The starting design was a nanobody modelled against a YaaL family protein from Bittarella massiliensis.

Target sequence: MEAIIKARASARDWLRRAKGEEQPSDLEQILGDIARTNDELAAAVNRFNFSCDDLLIDAAAFEMQALESRLAFLYRKAKEKGLHIGAQG

Starting nanobody sequence: DVQLVESGGGLVQPGGSLRLSCAASGDILLIPMLGWYRQAPGKQRELVATIVNQFKLLYADSVKGRFTISRDNAKNTVYLQMNSLRPEDTAVYYCNAARLVGGEGLLNYWGQGTLVTVSS

Modelled complex:
């Protein structure tokens, strides 16, 4: 009986923790935005590498510059929240 | 779903070292944010270190130069090497994985936590 009660309480605590903060904190939102922006940058790099038209290559290059500026902004916001980019990363 | 199991916590003296491990059940190459959080008694959970998009490493300023996050993709495991430990590092350490969902949503997965106590 007691072991079953402990197991149920532990499972409830784990489930609550597994769901975590369903609404992101400001810091988690910044990290998510970094991740999304890196995905967009990868897509722009692919367009730059595989486009056969000079104008499309130019457009991809401008997109990459814009996305890199957005990343710089996001890293600055992360720094304001007490984070830094690792020396080994 | 991702299941995370931490290990490596324990009691250590100030100045000591510990290495935490987090074994994942899902492919960590598919997870955009992997990391470590900690929660000390009476305090809010705080980010310690994270790997974003498999290669961007971010650390809390409070652990600058002392902690290193890494991963071994073949073992599907994330590590936290903790050096020069201080009493203020005493906390329960949680492995975290986060997926991007919907427009701007996040779905977090947490391990059970491993206790690190730094005391004389």
């Amino acid at each position: 009986m007691e072991a079953i009660i402990k197991a149920r309480a532990s499972a409830r605590d784990w489930l609550r923790r597994a769901k975590g903060e369903e609404q992101p904190s400001d810091l988690e939102q910044i990290l998510g935005d970094i991740a999304r922006t890196n995905d967009e940058l990868a897509a722009a790099v692919n367009r730059f590498n595989f486009s056969c038209d000079d104008l499309l290559i130019d457009a991809a290059a401008f997109e990459m510059q814009a996305l890199e500026s957005r990343l710089a902004f996001l890293y600055r916001k992360a720094k304001e929240k007490g984070l830094h980019i690792g020396a080994q990363g | 779903d991702v299941q995370l199991v931490e290990s490596g916590g324990g009691l250590v003296q100030p100045g000591g070292s510990l290495r935490l491990s987090c074994a994942a059940s899902g492919d960590i190459l598919l997870i955009p944010m992997l990391g470590w959080y900690r929660q000390a008694p009476g305090k809010q959970r705080e980010l310690v270190a994270t790997i974003v998009n498999q290669f961007k490493l971010l650390y809390a300023d409070s652990v600058k130069g002392r902690f290193t996050i890494s991963r071994d993709n073949a073992k599907n495991t994330v590590y936290l090497q903790m050096n020069s430990l201080r009493p203020e590092d005493t906390a329960v350490y949680y492995c975290n994985a986060a997926r991007l969902v919907g427009g701007e949503g996040l779905l977090n997965y947490w391990g059970q936590g491993t206790l690190v106590t730094v005391s004389s």

Numbering runs sequentially along each chain and follows no antibody scheme. All structures and outcomes were computed, not measured, with each change judged by how a structure prediction model scored the interface.

The nanobody lay across a target helix, where its M33, T50, V52 and L100 covered the patch formed by target L31, G32, A35 and R36. Binder N53 hydrogen-bonded to target N38 and D39. Alongside, the backbones of binder L57, Y59 and D61 paired with target G86, H84 and G82, like neighboring strands of a sheet. Each variant was made from, and compared with, the best design so far, called the incumbent.

## Variant 1: V52Y

Binder V52, in CDR2, rested against target A35. With V52Y, predicted binding was far weaker, and the model could not place the nanobody reliably. A tyrosine ring was probably too large for a site so close to the helix.

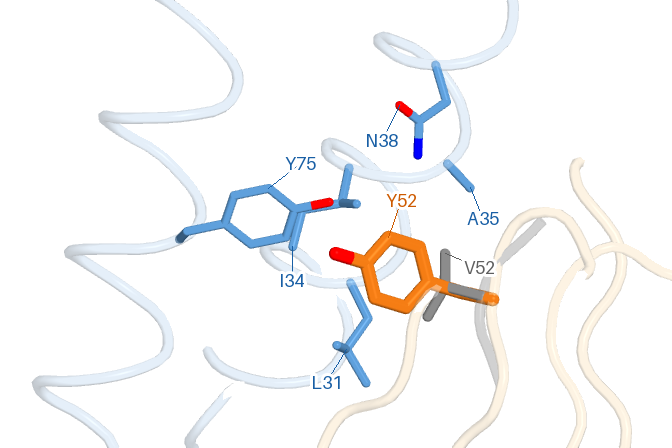
V52Y is overlaid on the earlier pose near target L31, I34, A35 and N38, with the old side chain gray, the new one orange and target residues blue. Only one of the repeated predictions is pictured each time, with dashes for its possible hydrogen bonds; a bond that most other predictions lack is treated as absent in the text.

## Variant 2: L106F

In CDR3, binder L106 lay against target P24 and E28. L106F left predicted affinity essentially unchanged. The ring kept both contacts and reached target G32, suggesting that there was room here but little reward for filling it.

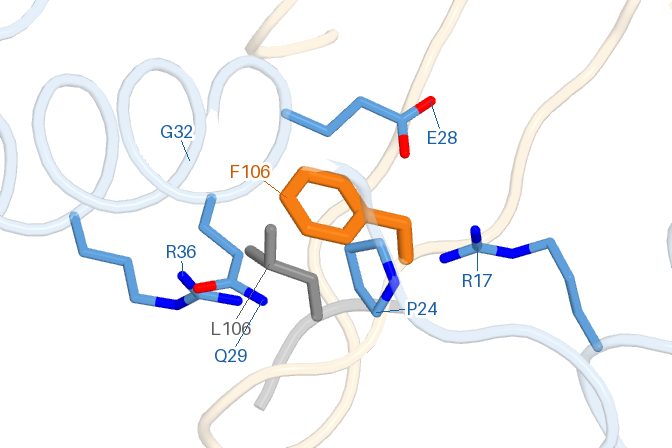
L106F is shown with target P24, E28 and G32.

## Variant 3: L57F, L58S, L100V

Binder L57 paired with the backbone of target G86 and touched Q88, L58 grazed target L31, A78, L83 and H84, and L100 covered target A35 and R36. Changing them to phenylalanine, serine and valine was strongly disfavored by the calculation. No dependable pose emerged. Serine may have been too small and polar for its largely hydrophobic surroundings, but no single mutation could be blamed.

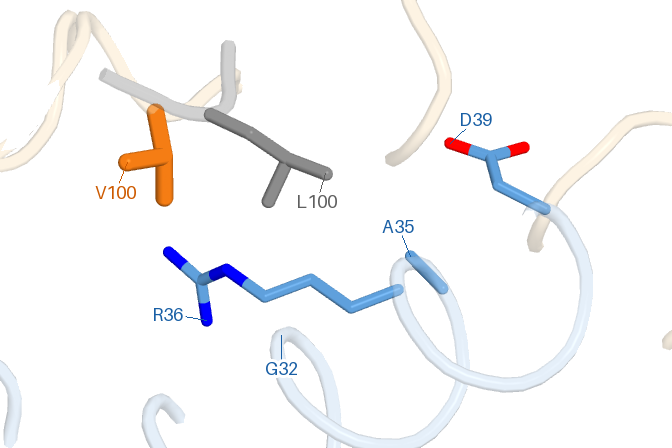
L100V is overlaid on the earlier pose beside target G32, A35, R36 and D39.

## Variant 4: Y59R, V101L

Binder Y59 hydrogen-bonded to target H84 and lay against H84 and G86, while V101 only brushed target R36. With arginine and leucine in their places, predicted affinity decreased.

R59 kept the backbone pairing but lost the ring's packing, and binder D61 lost its side-chain bond to target H84. L101 gained a backbone hydrogen bond to target R36. The thinner contact around H84 was the likelier cause.

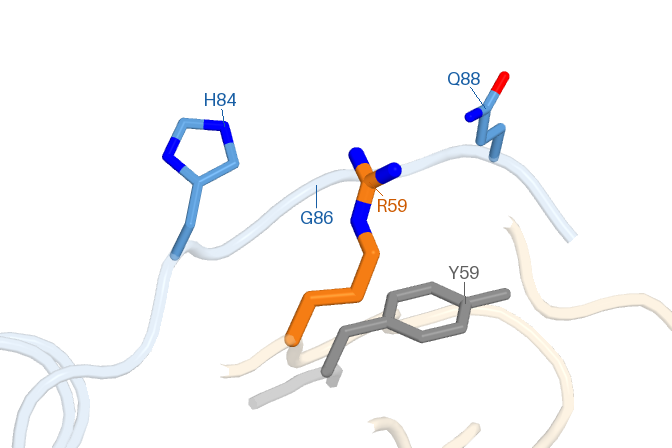
Y59R is shown with target H84, G86 and Q88.

## Variant 5: L100N, E104Y

L100N replaced the leucine over target A35 and R36, and E104Y replaced a glutamate in marginal contact with target P24, Q29 and R36. The variant was level with the incumbent by the score. N100 hydrogen-bonded to target R36 and the G32 backbone, while Y104 found no lasting partner. Polar bonds may have compensated for the lost hydrophobic contact.

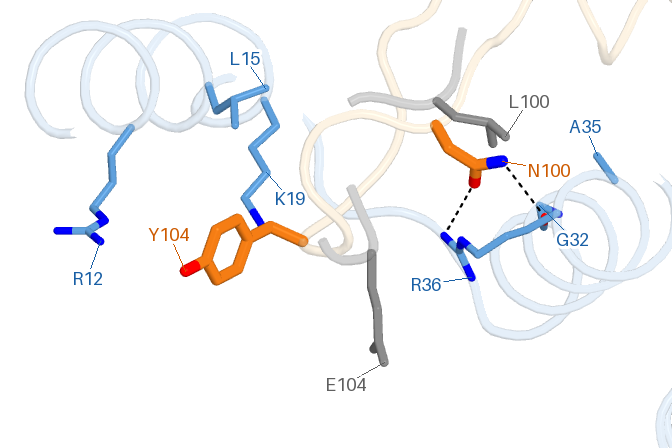
L100N and E104Y are shown, with the old binder overlaid on the new pose, near target G32, A35 and R36.

## Variant 6: L58M

Binder L58 made only light contact with target L31, A78, L83 and H84. Methionine produced no appreciable change in predicted binding. It settled against target L31, I34 and I85, while binder D61 lost contact with target L83. A flexible hydrophobic chain seemed an adequate substitute for leucine.

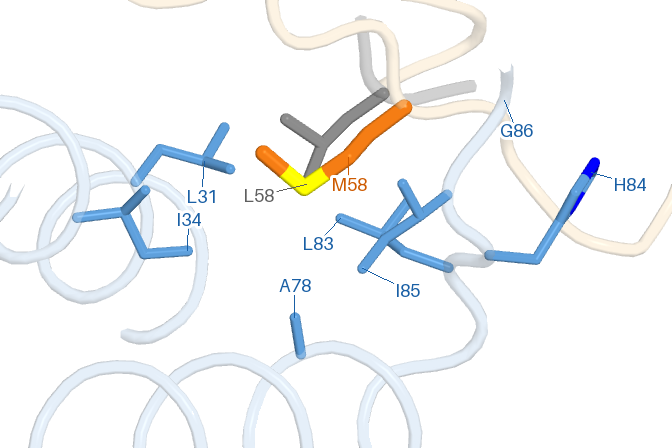
L58M is shown among target L31, I34, L83 and I85.

## Variant 7: M33L

Binder M33, in CDR1, sat on target L31 and G32. The M33L variant was superior by the score and became the incumbent. Leucine touched only target L31, and binder L58 now met target I85. A shorter, less flexible side chain may have let the surfaces fit together better.

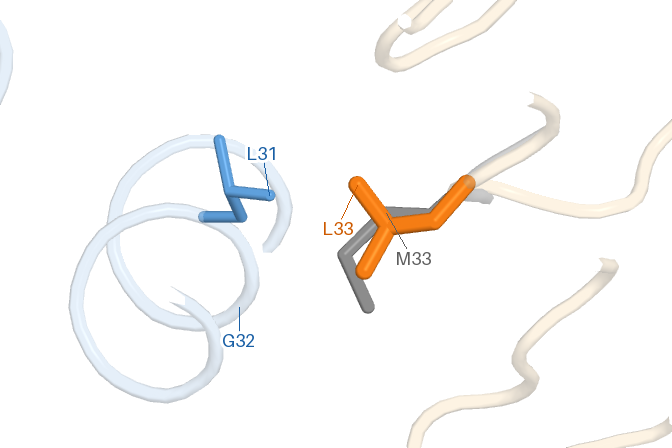
M33L is shown with target L31 and G32.

## Variant 8: E104T

Binder E104 skimmed target P24, Q29 and R36. Predicted affinity stayed about the same with threonine, which remained at the fringe of P24 and R36. The negative charge apparently contributed little, despite the nearby arginine.

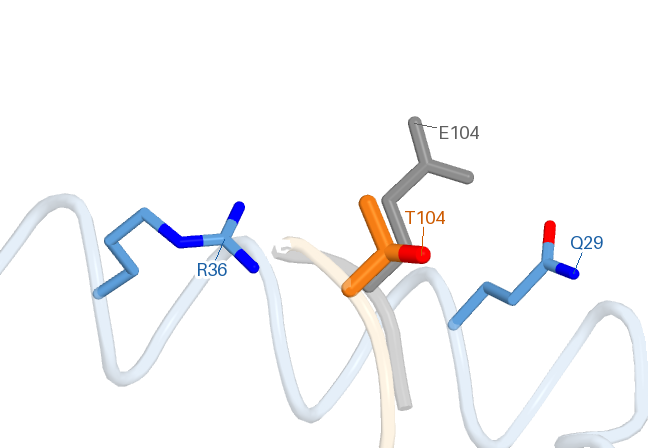
E104T is shown with target Q29 and R36.

## Variant 9: L33F, L57E

L33F enlarged the residue on target L31, and L57E put a charge on the residue that paired with target G86 and touched Q88. The variant was expected to be a much weaker binder, and its placement was uncertain. Crowding at the helix or loss of hydrophobic contact along the strand could have been responsible.

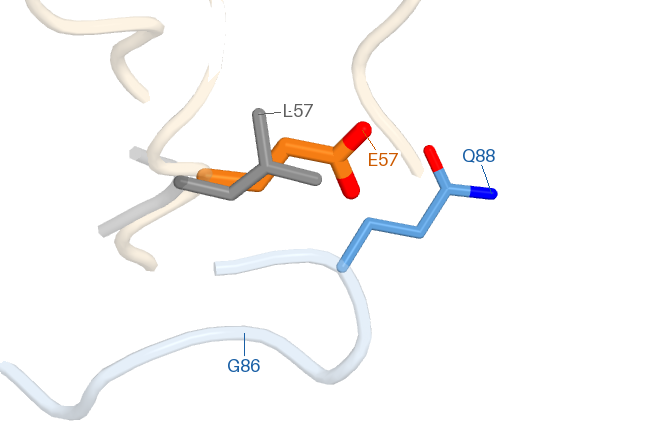
L57E is overlaid on the earlier pose beside target G86 and Q88.

## Variant 10: V52I, L100Y, N108L

Binder V52 touched target A35, L100 covered A35 and R36, and N108 was in faint contact with target G20 and E28. With isoleucine, tyrosine and leucine, respectively, predicted affinity increased, and all three mutations were carried forward.

I52 extended to target I34. Y100 kept leucine's packing and added hydrogen bonds to target D39 and the backbone of A35 and R36. L108 met target P24, and binder Y37 gained a hydrogen bond to target E28, although K56 and L106 let go of target Y75 and E28. Fuller packing and the new polar bonds plausibly helped, but the credit could not be divided.

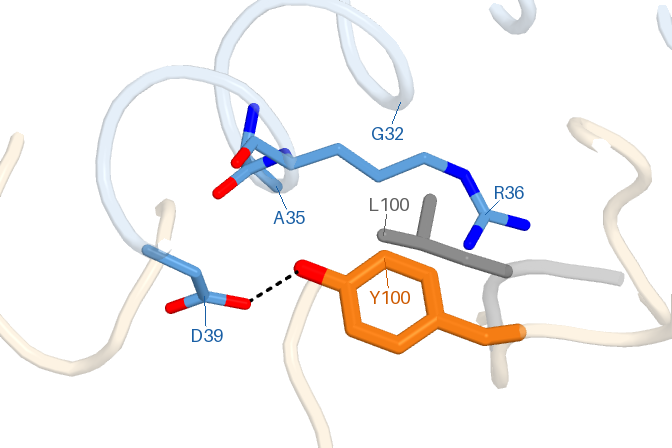
L100Y is shown, with the old binder overlaid on the new pose, beside target A35, R36 and D39.

## Variant 11: L33I, L108F

Binder L33 now lay on target L31 and A35, and L108 on target P24. The combination of L33I and L108F was inferior by the score. I33 kept the same partners and F108 added target E28, but binder Y37 lost its hold on E28, and Y100 its bond to the target R36 backbone. The phenylalanine may have displaced a more useful interaction.

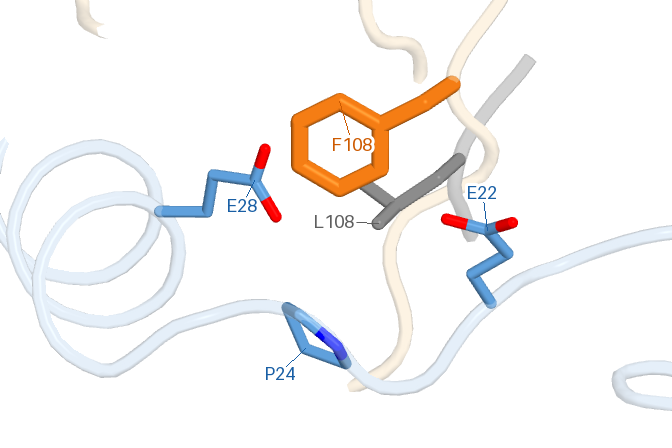
L108F is shown with target E22, P24 and E28.

## Variant 12: L58I, Y100A

L58I altered the branching of a side chain on target L83. Y100A removed the ring that engaged target A35, R36 and D39. Predicted affinity fell steeply.

I58 touched target L83 and I85, but A100 retained only packing on R36. Binder Y37 and Y59 also lost hydrogen bonds to target E28 and H84. Removing the tyrosine was the more obvious cost, though isoleucine might have disturbed the strand.

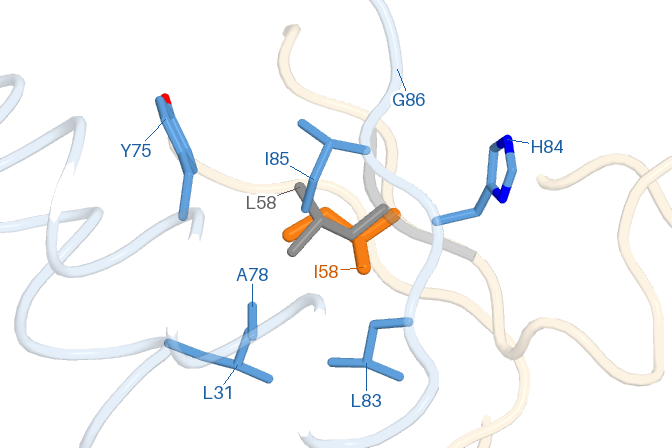
L58I is shown among target Y75, A78, L83 and I85.

## Variant 13: L58G, L108I

Binder L58 and L108, resting on target L83 and P24, became glycine and isoleucine. The calculation heavily disfavored the pair and gave no trustworthy arrangement of the chains. Glycine would be expected to leave a cavity and loosen the strand, although L108I may have contributed.

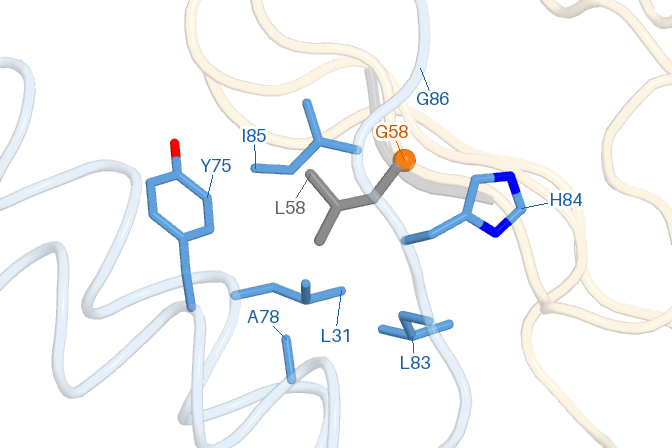
L58G is overlaid on the earlier pose among target L31, Y75, L83 and I85.

## Variant 14: L57T, Y100L, L108H

Binder L57 ran along target G86, A87 and Q88, Y100 engaged target A35, R36 and D39, and L108 touched target P24. With threonine, leucine and histidine at these positions, predicted binding was weaker.

T57 kept the backbone pairing and added a hydrogen bond to target G86, but lost leucine's packing. L100 lacked the tyrosine's hydrogen bonds. H108 bonded to target E28 while binder Y37 lost it. The new polar contacts apparently did not repay these losses.

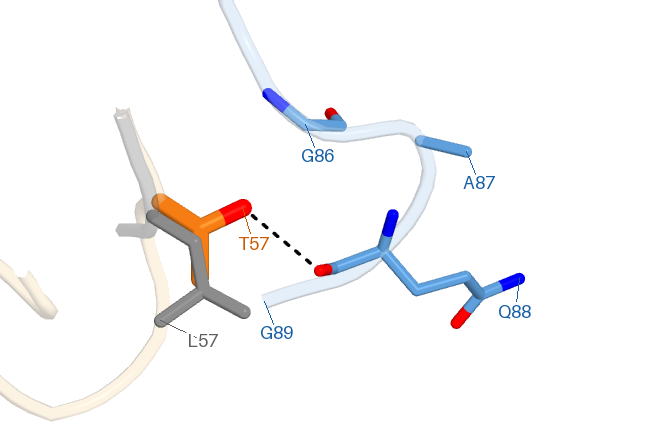
L57T is shown with target G86, A87 and Q88.

## Variant 15: K56F, L107I

Binder K56 lay at the edge of target N38, Y75 and Q88, and L107 had no persistent partner. The variant carrying K56F and L107I was favored by the calculation and became the incumbent.

F56 rested on target N38 and I107 on target G20. Binder Y100 shifted from target A35 toward G32, bonding to the G32 backbone and the R36 side chain. Two loosely engaged positions had gained packing, and either could have explained the improvement.

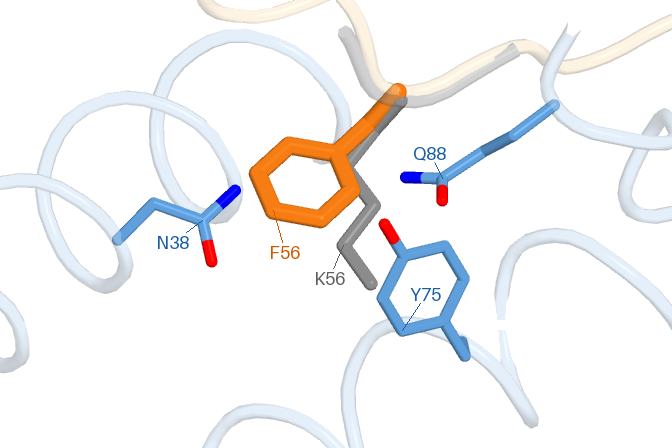
K56F is shown with target N38, Y75 and Q88.

## Variant 16: L57I, G102D

Binder L57 paired with and lay against target G86, whereas G102 made no regular contact. Isoleucine and aspartate in their places gave comparable predicted affinity. I57 reproduced leucine's interactions and D102 stayed unengaged, consistent with a conservative swap and a change away from the interface.

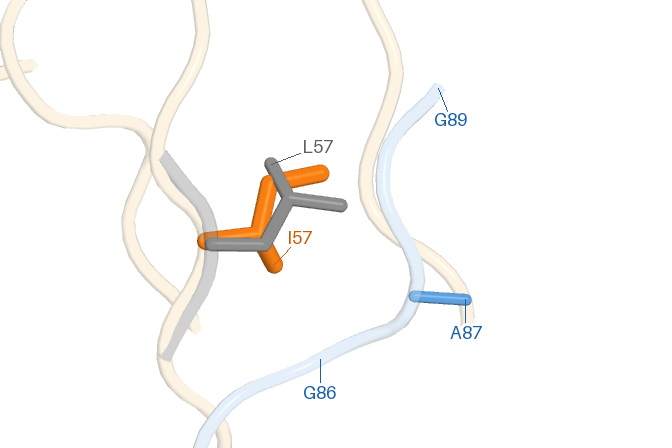
L57I is shown with target G86 and A87.

## Variant 17: I52W

Binder I52 fitted against target I34 and A35. Tryptophan made the design far inferior by the score, and no reliable complex was predicted. Together with V52Y, this suggested that the site had room for an aliphatic side chain but not a bulky ring.

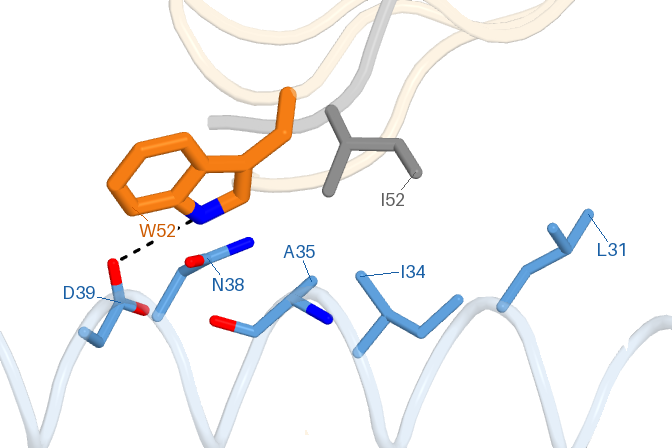
I52W is overlaid on the earlier pose near target L31, I34, A35 and N38.

## Variant 18: N53T, Y59F

Binder N53 hydrogen-bonded to target N38, D39 and the A35 backbone, and Y59 lay along target H84 and G86. The N53T and Y59F variant was expected to be a weaker binder. F59 preserved all the tyrosine's contacts, whereas T53 only touched A35. This pointed to the lost asparagine hydrogen bonds, which the shorter threonine probably could not reach.

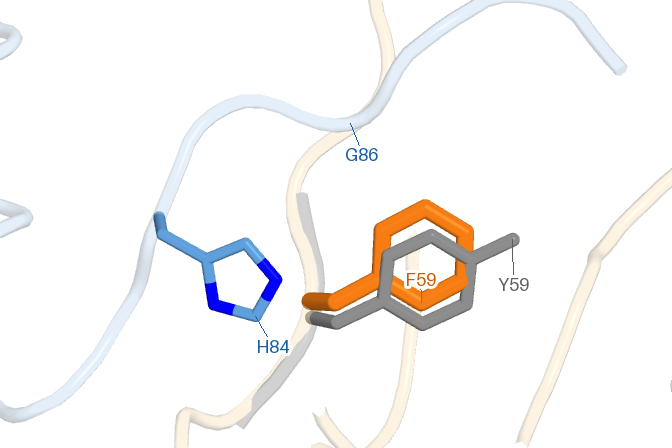
Y59F is shown with target H84 and G86.

## Variant 19: L58E

In the incumbent, binder L58 nestled against target Y75 and I85. Glutamate sharply decreased predicted affinity and left the pose undetermined. Burying a carboxylate among hydrophobic side chains was the likely penalty, in keeping with the tolerance for methionine here.

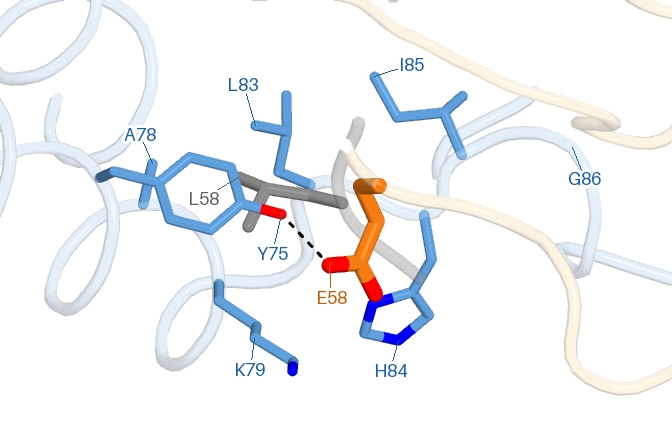
L58E is overlaid on the earlier pose among target Y75, A78, L83 and I85.

## The final design and the target's preferences

Variant 15 was the best overall, combining M33L, V52I, K56F, L100Y, L107I and N108L. Its interface was modelled with confidence, and its predicted binding was far stronger than that of the starting design.

Final nanobody sequence: DVQLVESGGGLVQPGGSLRLSCAASGDILLIPLLGWYRQAPGKQRELVATIINQFFLLYADSVKGRFTISRDNAKNTVYLQMNSLRPEDTAVYYCNAARYVGGEGLILYWGQGTLVTVSS

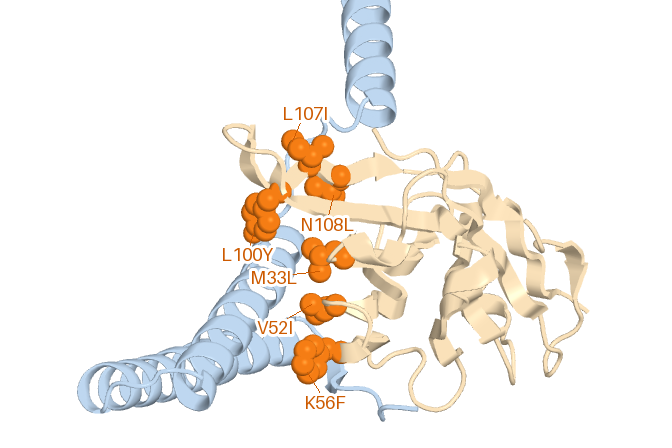
The final complex is shown with the target pale blue, the binder pale orange and the side chains that differ from the start as orange spheres.

Along the target strand, the predictions favored keeping the backbone pairing of binder positions 57, 59 and 61, supported by leucine or isoleucine at 57 and an aromatic ring at 59. Position 58, facing target Y75 and I85, suited a hydrophobic side chain such as leucine or methionine.

Over the helix, they favored compact aliphatic residues, with leucine at binder position 33 on target L31 and isoleucine at 52 on target I34 and A35. The adjoining polar patch of target R36, N38 and D39 suited hydrogen-bonding partners, namely binder N53 and Y100, with F56 packed alongside. Near target G20, P24 and E28, the best design used aliphatic residues at binder positions 106 to 108 and left E28 available to binder Y37. The preferences at 56, 100, 107 and 108, and for isoleucine over valine at 52, rested on combined mutations and were less certain.

Changes at binder positions 102 and 104 seemed to matter little. The clearest things to avoid, according to the predictions, were a large ring at 52 and a negative charge at 58, followed by combinations that stripped the side chain from 58 or removed the hydrogen bonds of 53 or 100.